# A minibinder against the sheet surface of FabZ

The binder covers a patch of β-strands and adjoining loops on bacterial 3-hydroxyacyl-[acyl-carrier-protein] dehydratase FabZ. This surface is rich in lysine and arginine, with glutamates, amide side chains and a few hydrophobic residues among them.

Target sequence: MFDINEIKNINKHRYPFLLLDRVLEYEEGKRAKGLKNVTINEAFFNGHFPEQPILPGVLIIESMAQLASILTKDMGNVLGFLSSIYNARFLKPVVPGDQLIIEVEIYQRVKNLYRIKAKAEVSEKKVAAANLGFIILNVNEIKGKMNE

Starting minibinder, 93 residues: MSRFDEALERMLELAENPDEAVPEESYRETVELPDITDEERAELEAAIKEVQENSIIKGENGEPIWDVDAMPLEDEDGRVVGFIYERERLDDN

A model of the two together, with the target as the first chain:
Amino acid sequence: MFDINEIKNINKHRYPFLLLDRVLEYEEGKRAKGLKNVTINEAFFNGHFPEQPILPGVLIIESMAQLASILTKDMGNVLGFLSSIYNARFLKPVVPGDQLIIEVEIYQRVKNLYRIKAKAEVSEKKVAAANLGFIILNVNEIKGKMNE
Amino acid sequence: MSRFDEALERMLELAENPDEAVPEESYRETVELPDITDEERAELEAAIKEVQENSIIKGENGEPIWDVDAMPLEDEDGRVVGFIYERERLDDN
Repeated sequence: MFDINEIKNINKHRYPFLLLDRVLEYEEGKRAKGLKNVTINEAFFNGHFPEQPILPGVLIIESMAQLASILTKDMGNVLGFLSSIYNARFLKPVVPGDQLIIEVEIYQRVKNLYRIKAKAEVSEKKVAAANLGFIILNVNEIKGKMNE
Repeated sequence: MSRFDEALERMLELAENPDEAVPEESYRETVELPDITDEERAELEAAIKEVQENSIIKGENGEPIWDVDAMPLEDEDGRVVGFIYERERLDDN
């Protein structure tokens, strides 16, 4: 549903920290499905690992978080902050050539705290899952607090 | 047996024997426990942690078969007042 240009209009992330290529499905205030192509051209494969490129698990979490941030699309002028990560598990290595399919779902809201279930698949097999906490703040509130 | 005791027992049974409890490839159950004591809340938090720490259930050859999770539901004060149990079958097809 959203190409990279629309993603960049919603999210603030940019190269080299933009880790989401497409949004495939979007249900306002509920869930989203996204795509990250994993390519040999990523600079971090020079270090992780020189002899065996493997996508770092923490960058899978970051891709999940960037997809979760798409869910703020219809919330006005806000910023989302990843506040917590729970029960992260990494079941299979992800390598260059893989397509990482990510799903996020809001399962609870308490005021401005959003609790999100996330999973990632490659070739329809789960490779990672985690639960994320996200705090959503209005940008005008952030500016006001900075002037205090 | 109290409703709390039943819910706790059910969560642990579902986590230990997912094939026997529910045959579907994925399953989710939400349990709300708003009126539990501080001792019951601590017990619930410990059980949730136990499920999370043993989330991958393996078959006879050590292969992952199930991914099981218990997600705490919290009130506005951050106190646990329930949980969501979830499981998903992991196939190597």

All structures and outcomes here come from computation, and none from measurement. Each trial alters the best design so far, called the reference, and is compared with it.

## The binder's sheet and neighbouring helix

In trial 1, the predicted effect of Ser26→Glu + Glu74→Phe on binding is strongly unfavorable. Binder Ser26 has no steady target contact, while Glu74, on strand 3, makes a backbone hydrogen bond to target Gln108 and a salt bridge with Arg115. Phenylalanine cannot form that bridge, but the variant has no reliable pose, and neither change can be blamed alone.

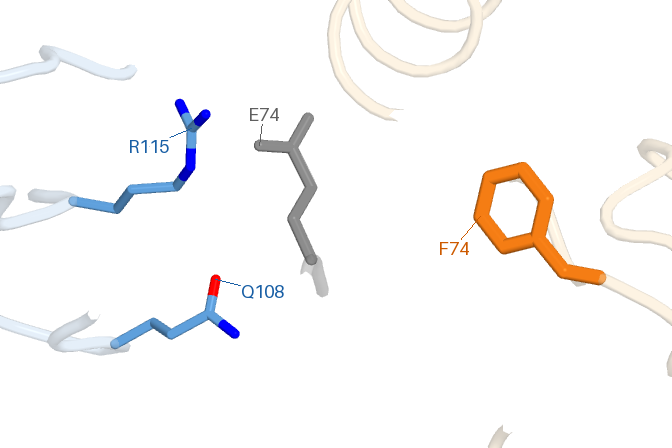
Glu74→Phe is overlaid on the earlier pose beside target Gln108 and Arg115, with the old side chain gray, the new one orange and target residues blue. Only one of the repeated predictions is pictured each time, with dashes for its possible hydrogen bonds; only those that persist from model to model count as bonds in the text.

Trial 2 sets Asp69→Thr + Glu86→Arg against FabZ, with a far worse computed result. Binder Asp69 hydrogen-bonds to target Asn87 and Asn131 and pairs with Arg89, while binder Glu86 pairs with target Lys117. Removing both acids and placing an arginine near a lysine may explain why no dependable pose emerges.

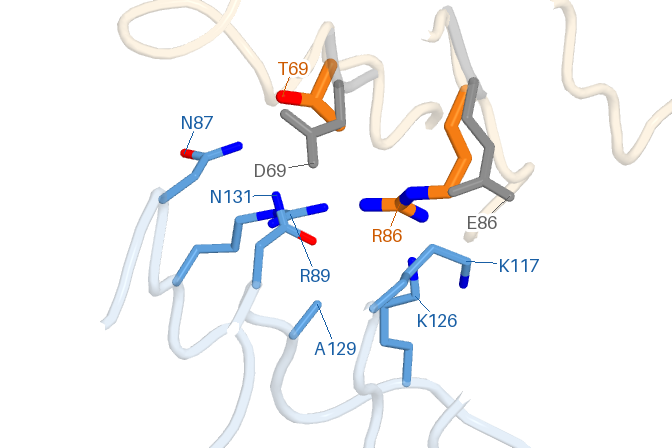
Asp69→Thr + Glu86→Arg is overlaid on the earlier pose near target Asn87, Arg89, Lys117 and Asn131.

In trial 3, Arg28→Glu + Met71→Ile pushes predicted binding sharply downward. In the reference, Arg28 forms a salt bridge with target Glu105, and Met71 lies against target Tyr107, Lys117 and Asn131. The variant cannot be placed with confidence, so charge repulsion and a poor fit of the branched isoleucine remain conjectures.

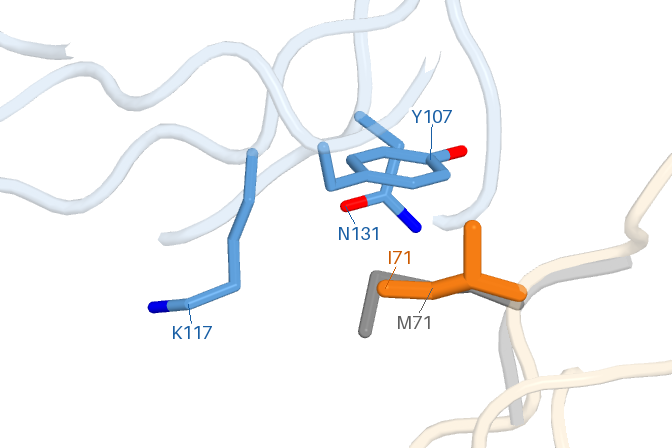
Met71→Ile is overlaid on the earlier pose among target Tyr107, Lys117 and Asn131.

The Arg28→Asp + Glu86→Ser variant of trial 4 is predicted to bind far worse than the reference. Its placement is uncertain, but the changes remove the charged partners of target Glu105 and Lys117, and either loss could be costly.

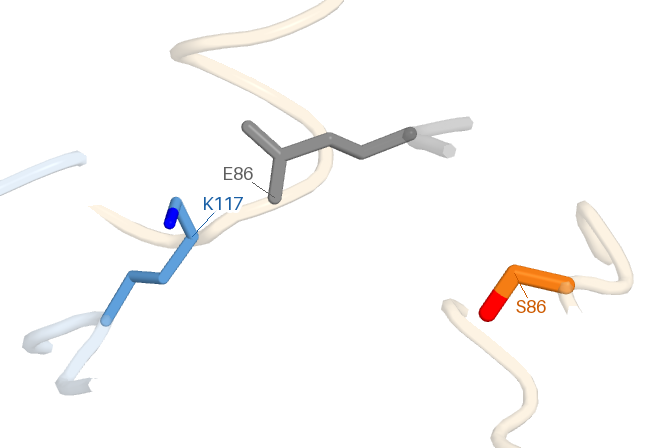
Glu86→Ser is overlaid on the earlier pose beside target Lys117.

For Asp67→Glu + Met71→Phe, trial 5, the computed effect on binding is very unfavorable. Binder Asp67 bridges target Arg89 and Lys126. Glutamate keeps the charge but adds length, while phenylalanine replaces flexible methionine with a rigid ring. Shape is a plausible cause, although there is no trustworthy pose to confirm it.

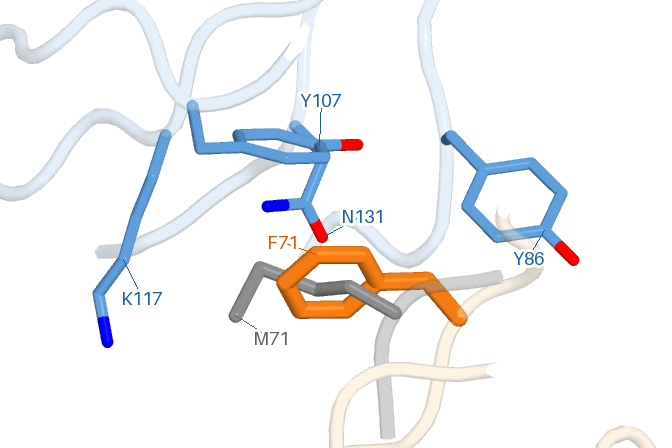
Met71→Phe is shown with target Tyr86, Tyr107, Lys117 and Asn131.

Trial 6 pairs Gln52→Ser + Glu88→Trp with the target, and the prediction is unfavorable. On binder helix 2, position 52 trades contact with target Asn87 for packing and a hydrogen bond at Tyr86. The tryptophan rests against target Lys119 and Lys126, and binder Asp92 gains contact with target Lys125. These gains, and relief from the like charge of target Glu121, apparently fail to repay the lost salt bridges to Lys119 and Lys126.

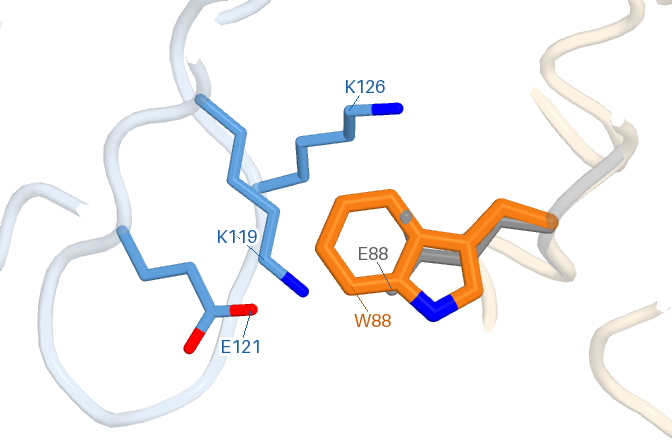
Glu88→Trp is shown with target Lys119, Glu121 and Lys126.

In trial 7, Gln52→Leu + Asp69→Lys drives modelled binding far down. No pose is convincing. Leucine removes a polar group beside target Asn87, and lysine brings positive charge where aspartate pairs with target Arg89, which would be expected to turn attraction into repulsion.

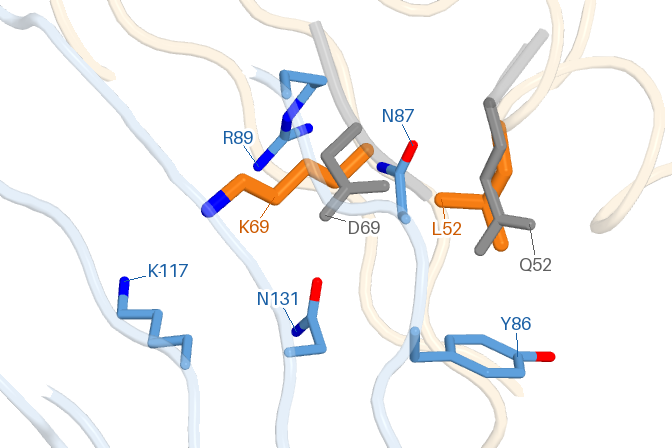
Gln52→Leu + Asp69→Lys is shown with target Tyr86, Asn87, Arg89, Lys117 and Asn131.

## In and around the contact face

The Leu14→Val + Arg87→Ala variant of trial 8 is predicted to bind better, and it becomes the reference. Neither position, on helix 1 and strand 4 respectively, touches the target steadily before or after. Elsewhere, binder Ser55 gains a hydrogen bond to target Asn87, and target Lys117 pairs with binder Asp69 and no longer sits close to binder Arg28. Shedding a positive charge may suit this basic surface, but direct contacts do not explain the gain.

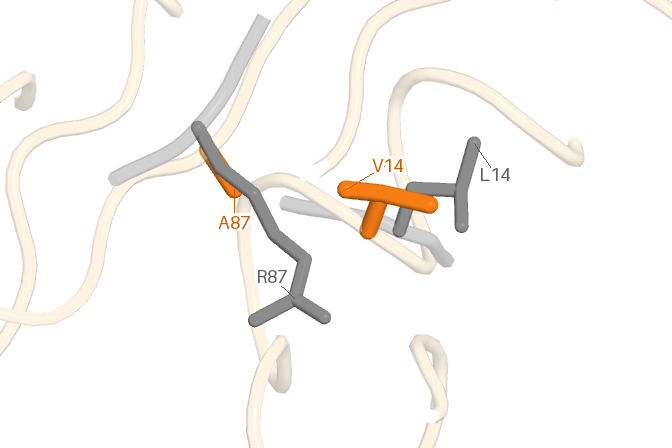
Leu14→Val + Arg87→Ala is shown with no target residue near enough to draw.

In trial 9, the expected effect of Arg28→Glu + Leu73→Glu on binding is strongly unfavorable. Binder position 28 switches its salt bridge from target Glu105 to Lys117, which loses its pairing with binder Asp69. Glu73 only grazes target Tyr107 and Gln108, whereas leucine packs against Gln108. Packing also lapses at target Val110 and Leu91, so the new bridge seems poor compensation.

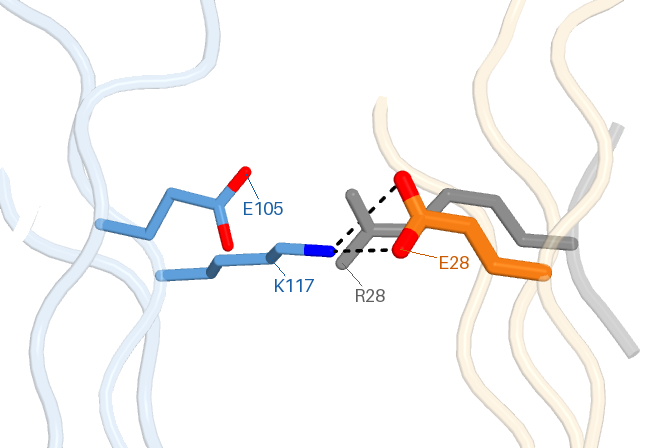
Arg28→Glu is shown with target Glu105 and Lys117.

Trial 10 sets Met71→Leu + Glu86→Ser against FabZ, and the prediction is far worse. Leucine keeps methionine's packing partners, but serine scarcely reaches target Lys117 and cannot form a salt bridge. That loss is the more visible explanation, though the leucine may contribute.

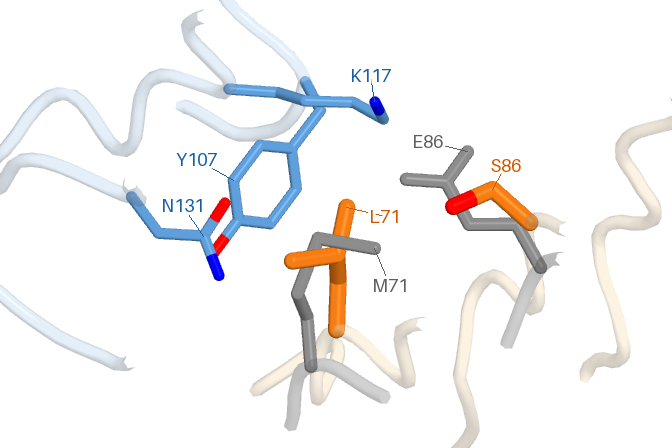
Met71→Leu + Glu86→Ser is shown with target Tyr107, Lys117 and Asn131.

In trial 11, Ser55→Gly + Met71→Gln leaves predicted binding about where it is, and the reference stands. Glycine gives up the loop's hydrogen bond to target Asn87. Glutamine still meets target Tyr107 and Asn131 but leaves Lys117, while binder Leu73 and Ile84 gain contact with target Tyr107 and Lys117 respectively. An unbranched side chain of similar length may therefore substitute for methionine.

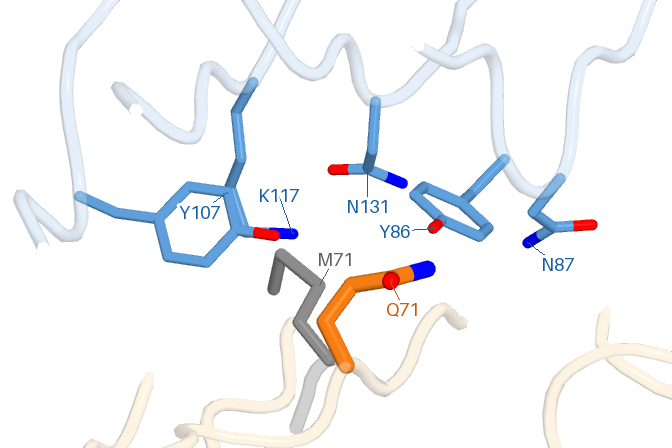
Met71→Gln is shown with target Tyr86, Asn87, Tyr107, Lys117 and Asn131.

## The strands and their flanking loops

The Glu76→Asp + Glu86→Ile variant of trial 12 is computed to bind far worse. Shortening the loop residue at 76 preserves contact with target Lys111 but loses Val110. Isoleucine lies against target Lys117 without balancing its charge, and binder Leu90 parts from target Leu91. Lost reach and lost charge pairing could both matter.

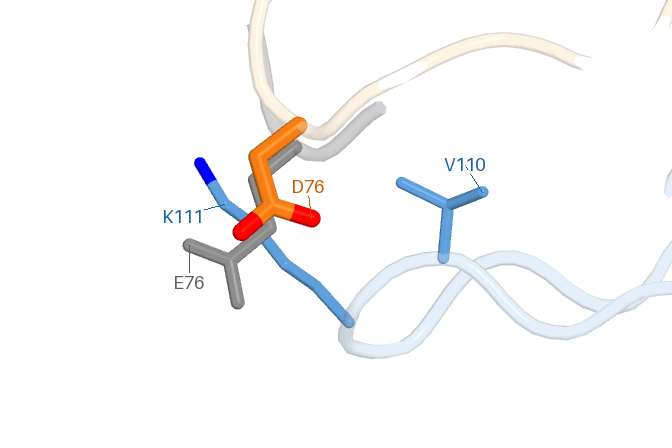
Glu76→Asp is shown with target Val110 and Lys111.

For Arg28→Met + Leu90→Val, trial 13, the predicted effect on binding is unfavorable. Methionine forfeits the bridge to target Glu105 and merely brushes Lys117, which again loses its pairing with binder Asp69. The shorter valine retains target Lys126 but misses Leu91. New packing between binder Asp67 and target Lys126 appears insufficient to offset this.

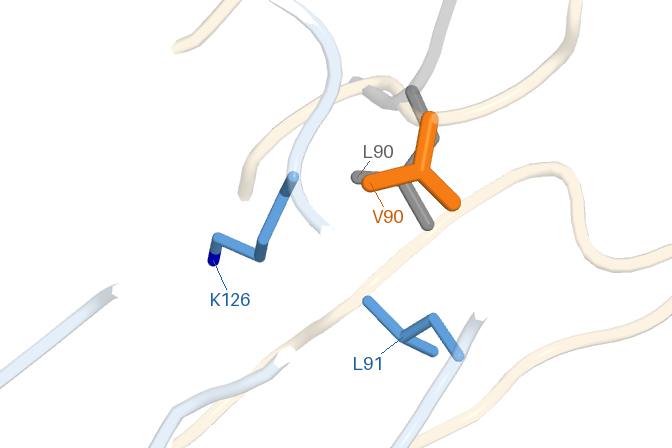
Leu90→Val is shown with target Leu91 and Lys126.

Trial 14 pairs Glu74→Phe + Glu86→Asp with the target; the prediction is favorable, and both changes enter the reference. Phe74 keeps the backbone hydrogen bond to target Gln108 and packs against Arg115 in place of the salt bridge, perhaps benefiting from the attraction between aromatic rings and cations. Asp86 keeps the bridge to target Lys117 without the packing, and binder Leu73 gains target Tyr107. Since Phe74 also appears in trial 1, its value cannot be separated from the changes around it.

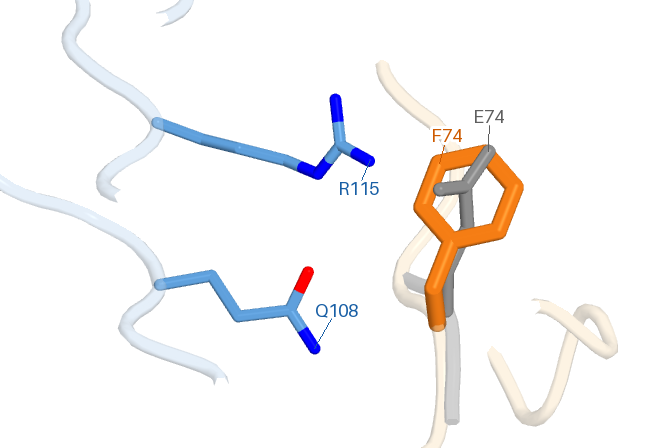
Glu74→Phe is shown with target Gln108 and Arg115.

In trial 15, Glu20→Leu + Phe74→Glu sends modelled binding steeply downward. The salt bridge to target Arg115 returns and binder Asp86 gains packing on target Lys117, but binder Leu73 and Asp69 lose packing on target Tyr107 and Arg89 respectively. Loop position 20 has no steady contact in either form, which suggests that the ring matters, although an indirect effect of Leu20 is possible.

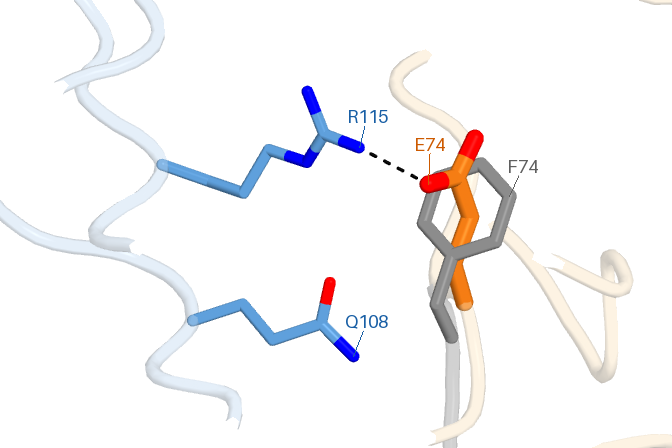
Phe74→Glu is shown with target Gln108 and Arg115.

The Ile84→Val + Leu90→Asp variant of trial 16 is expected to bind far worse than the reference. Valine trims a strand 4 side chain that rests on target Tyr107, and aspartate puts a charge where leucine meets target Leu91 and Lys126. Weaker hydrophobic packing is a reasonable inference, but the pose is unreliable.

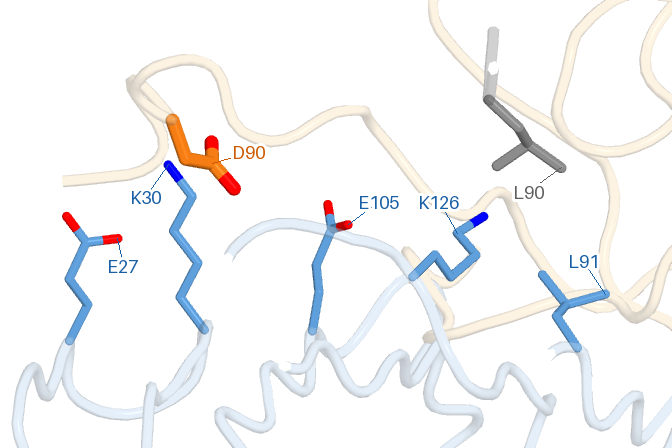
Leu90→Asp is overlaid on the earlier pose, with target residues including Leu91 and Lys126.

In trial 17, the computed effect of Met71→Ile + Asn93→Asp on binding is strongly unfavorable. Isoleucine keeps target Tyr107 and Lys117 but loses Asn131, and the binder's terminal residue now hardly meets target Lys125. Binder Asp67 and Asp86 gain packing on target Arg89 and Lys117 respectively. As in trial 3, branching at 71 may fit badly, though neither trial isolates it.

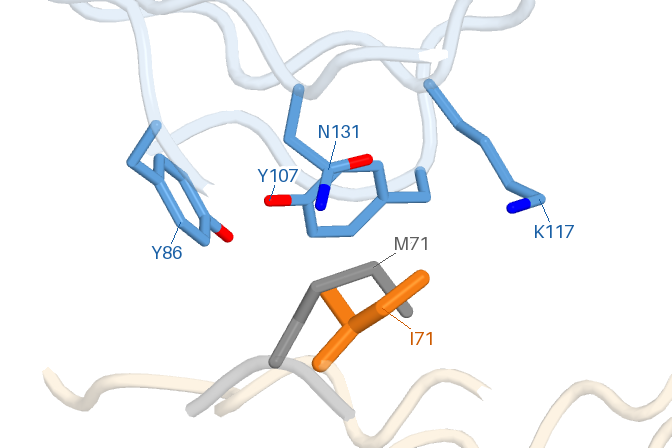
Met71→Ile is shown with target Tyr86, Tyr107, Lys117 and Asn131.

Trial 18 sets Asp69→Leu + Glu88→Asp against FabZ, with a far worse predicted result. Leucine can supply neither Asp69's hydrogen bonds to target Asn87 and Asn131 nor its bridges to Arg89 and Lys117. The shorter acid at 88 may also struggle to span target Lys119 and Lys126. Without a secure pose, both explanations are tentative.

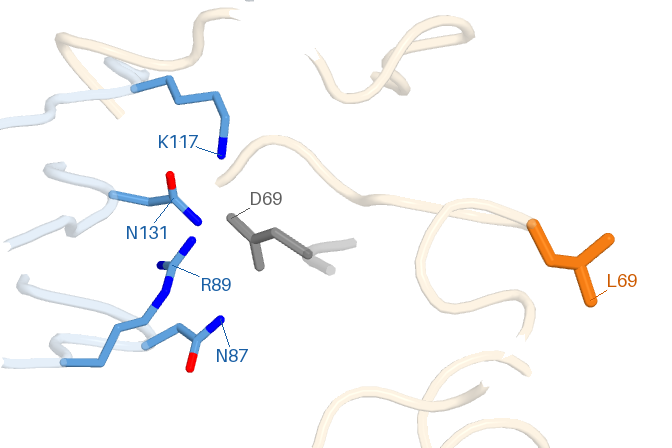
Asp69→Leu is overlaid on the earlier pose among target Asn87, Arg89, Lys117 and Asn131.

## The interface as a whole

The best design comes from trial 14 and carries Leu14→Val + Glu74→Phe + Glu86→Asp + Arg87→Ala. It is predicted to bind far better than the start, and its interface is modelled with confidence.

Final sequence: MSRFDEALERMLEVAENPDEAVPEESYRETVELPDITDEERAELEAAIKEVQENSIIKGENGEPIWDVDAMPLFDEDGRVVGFIYDAERLDDN

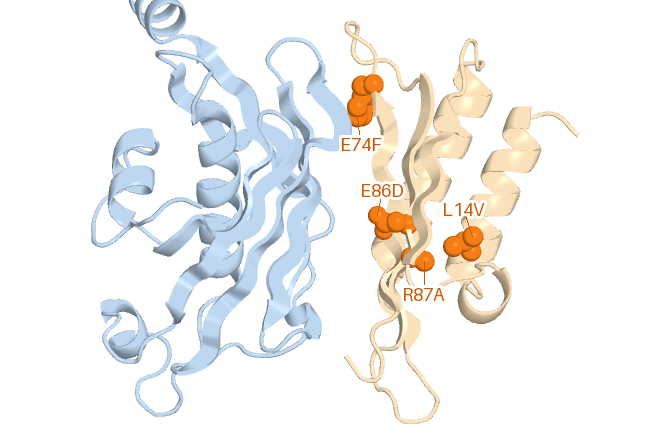
The final complex shows the target in pale blue and the binder in pale orange, with side chains that differ from the start as orange spheres.

Because every trial combines changes, preferences at single positions are inferences. The predictions favor acids on binder strands 3 and 4 matched to the target's basic residues: Asp67 to Arg89 and Lys126, Asp69 to Arg89 and Lys117, Asp86 to Lys117, and Glu88 to Lys119 and Lys126. Binder Arg28 supplies the opposite charge for target Glu105.

They also favor close packing around target Tyr107, from binder Leu73, Ile84 and a flexible, unbranched residue at 71. Toward the edges, they prefer binder Phe74 against target Arg115, a long side chain at 76 reaching target Val110, and hydrophobic Leu90 against target Leu91. They argue against neutralizing or reversing the charges at 28, 69, 86 and 88, placing branched or aromatic residues at 71, and shortening or charging the side chains that provide hydrophobic contact.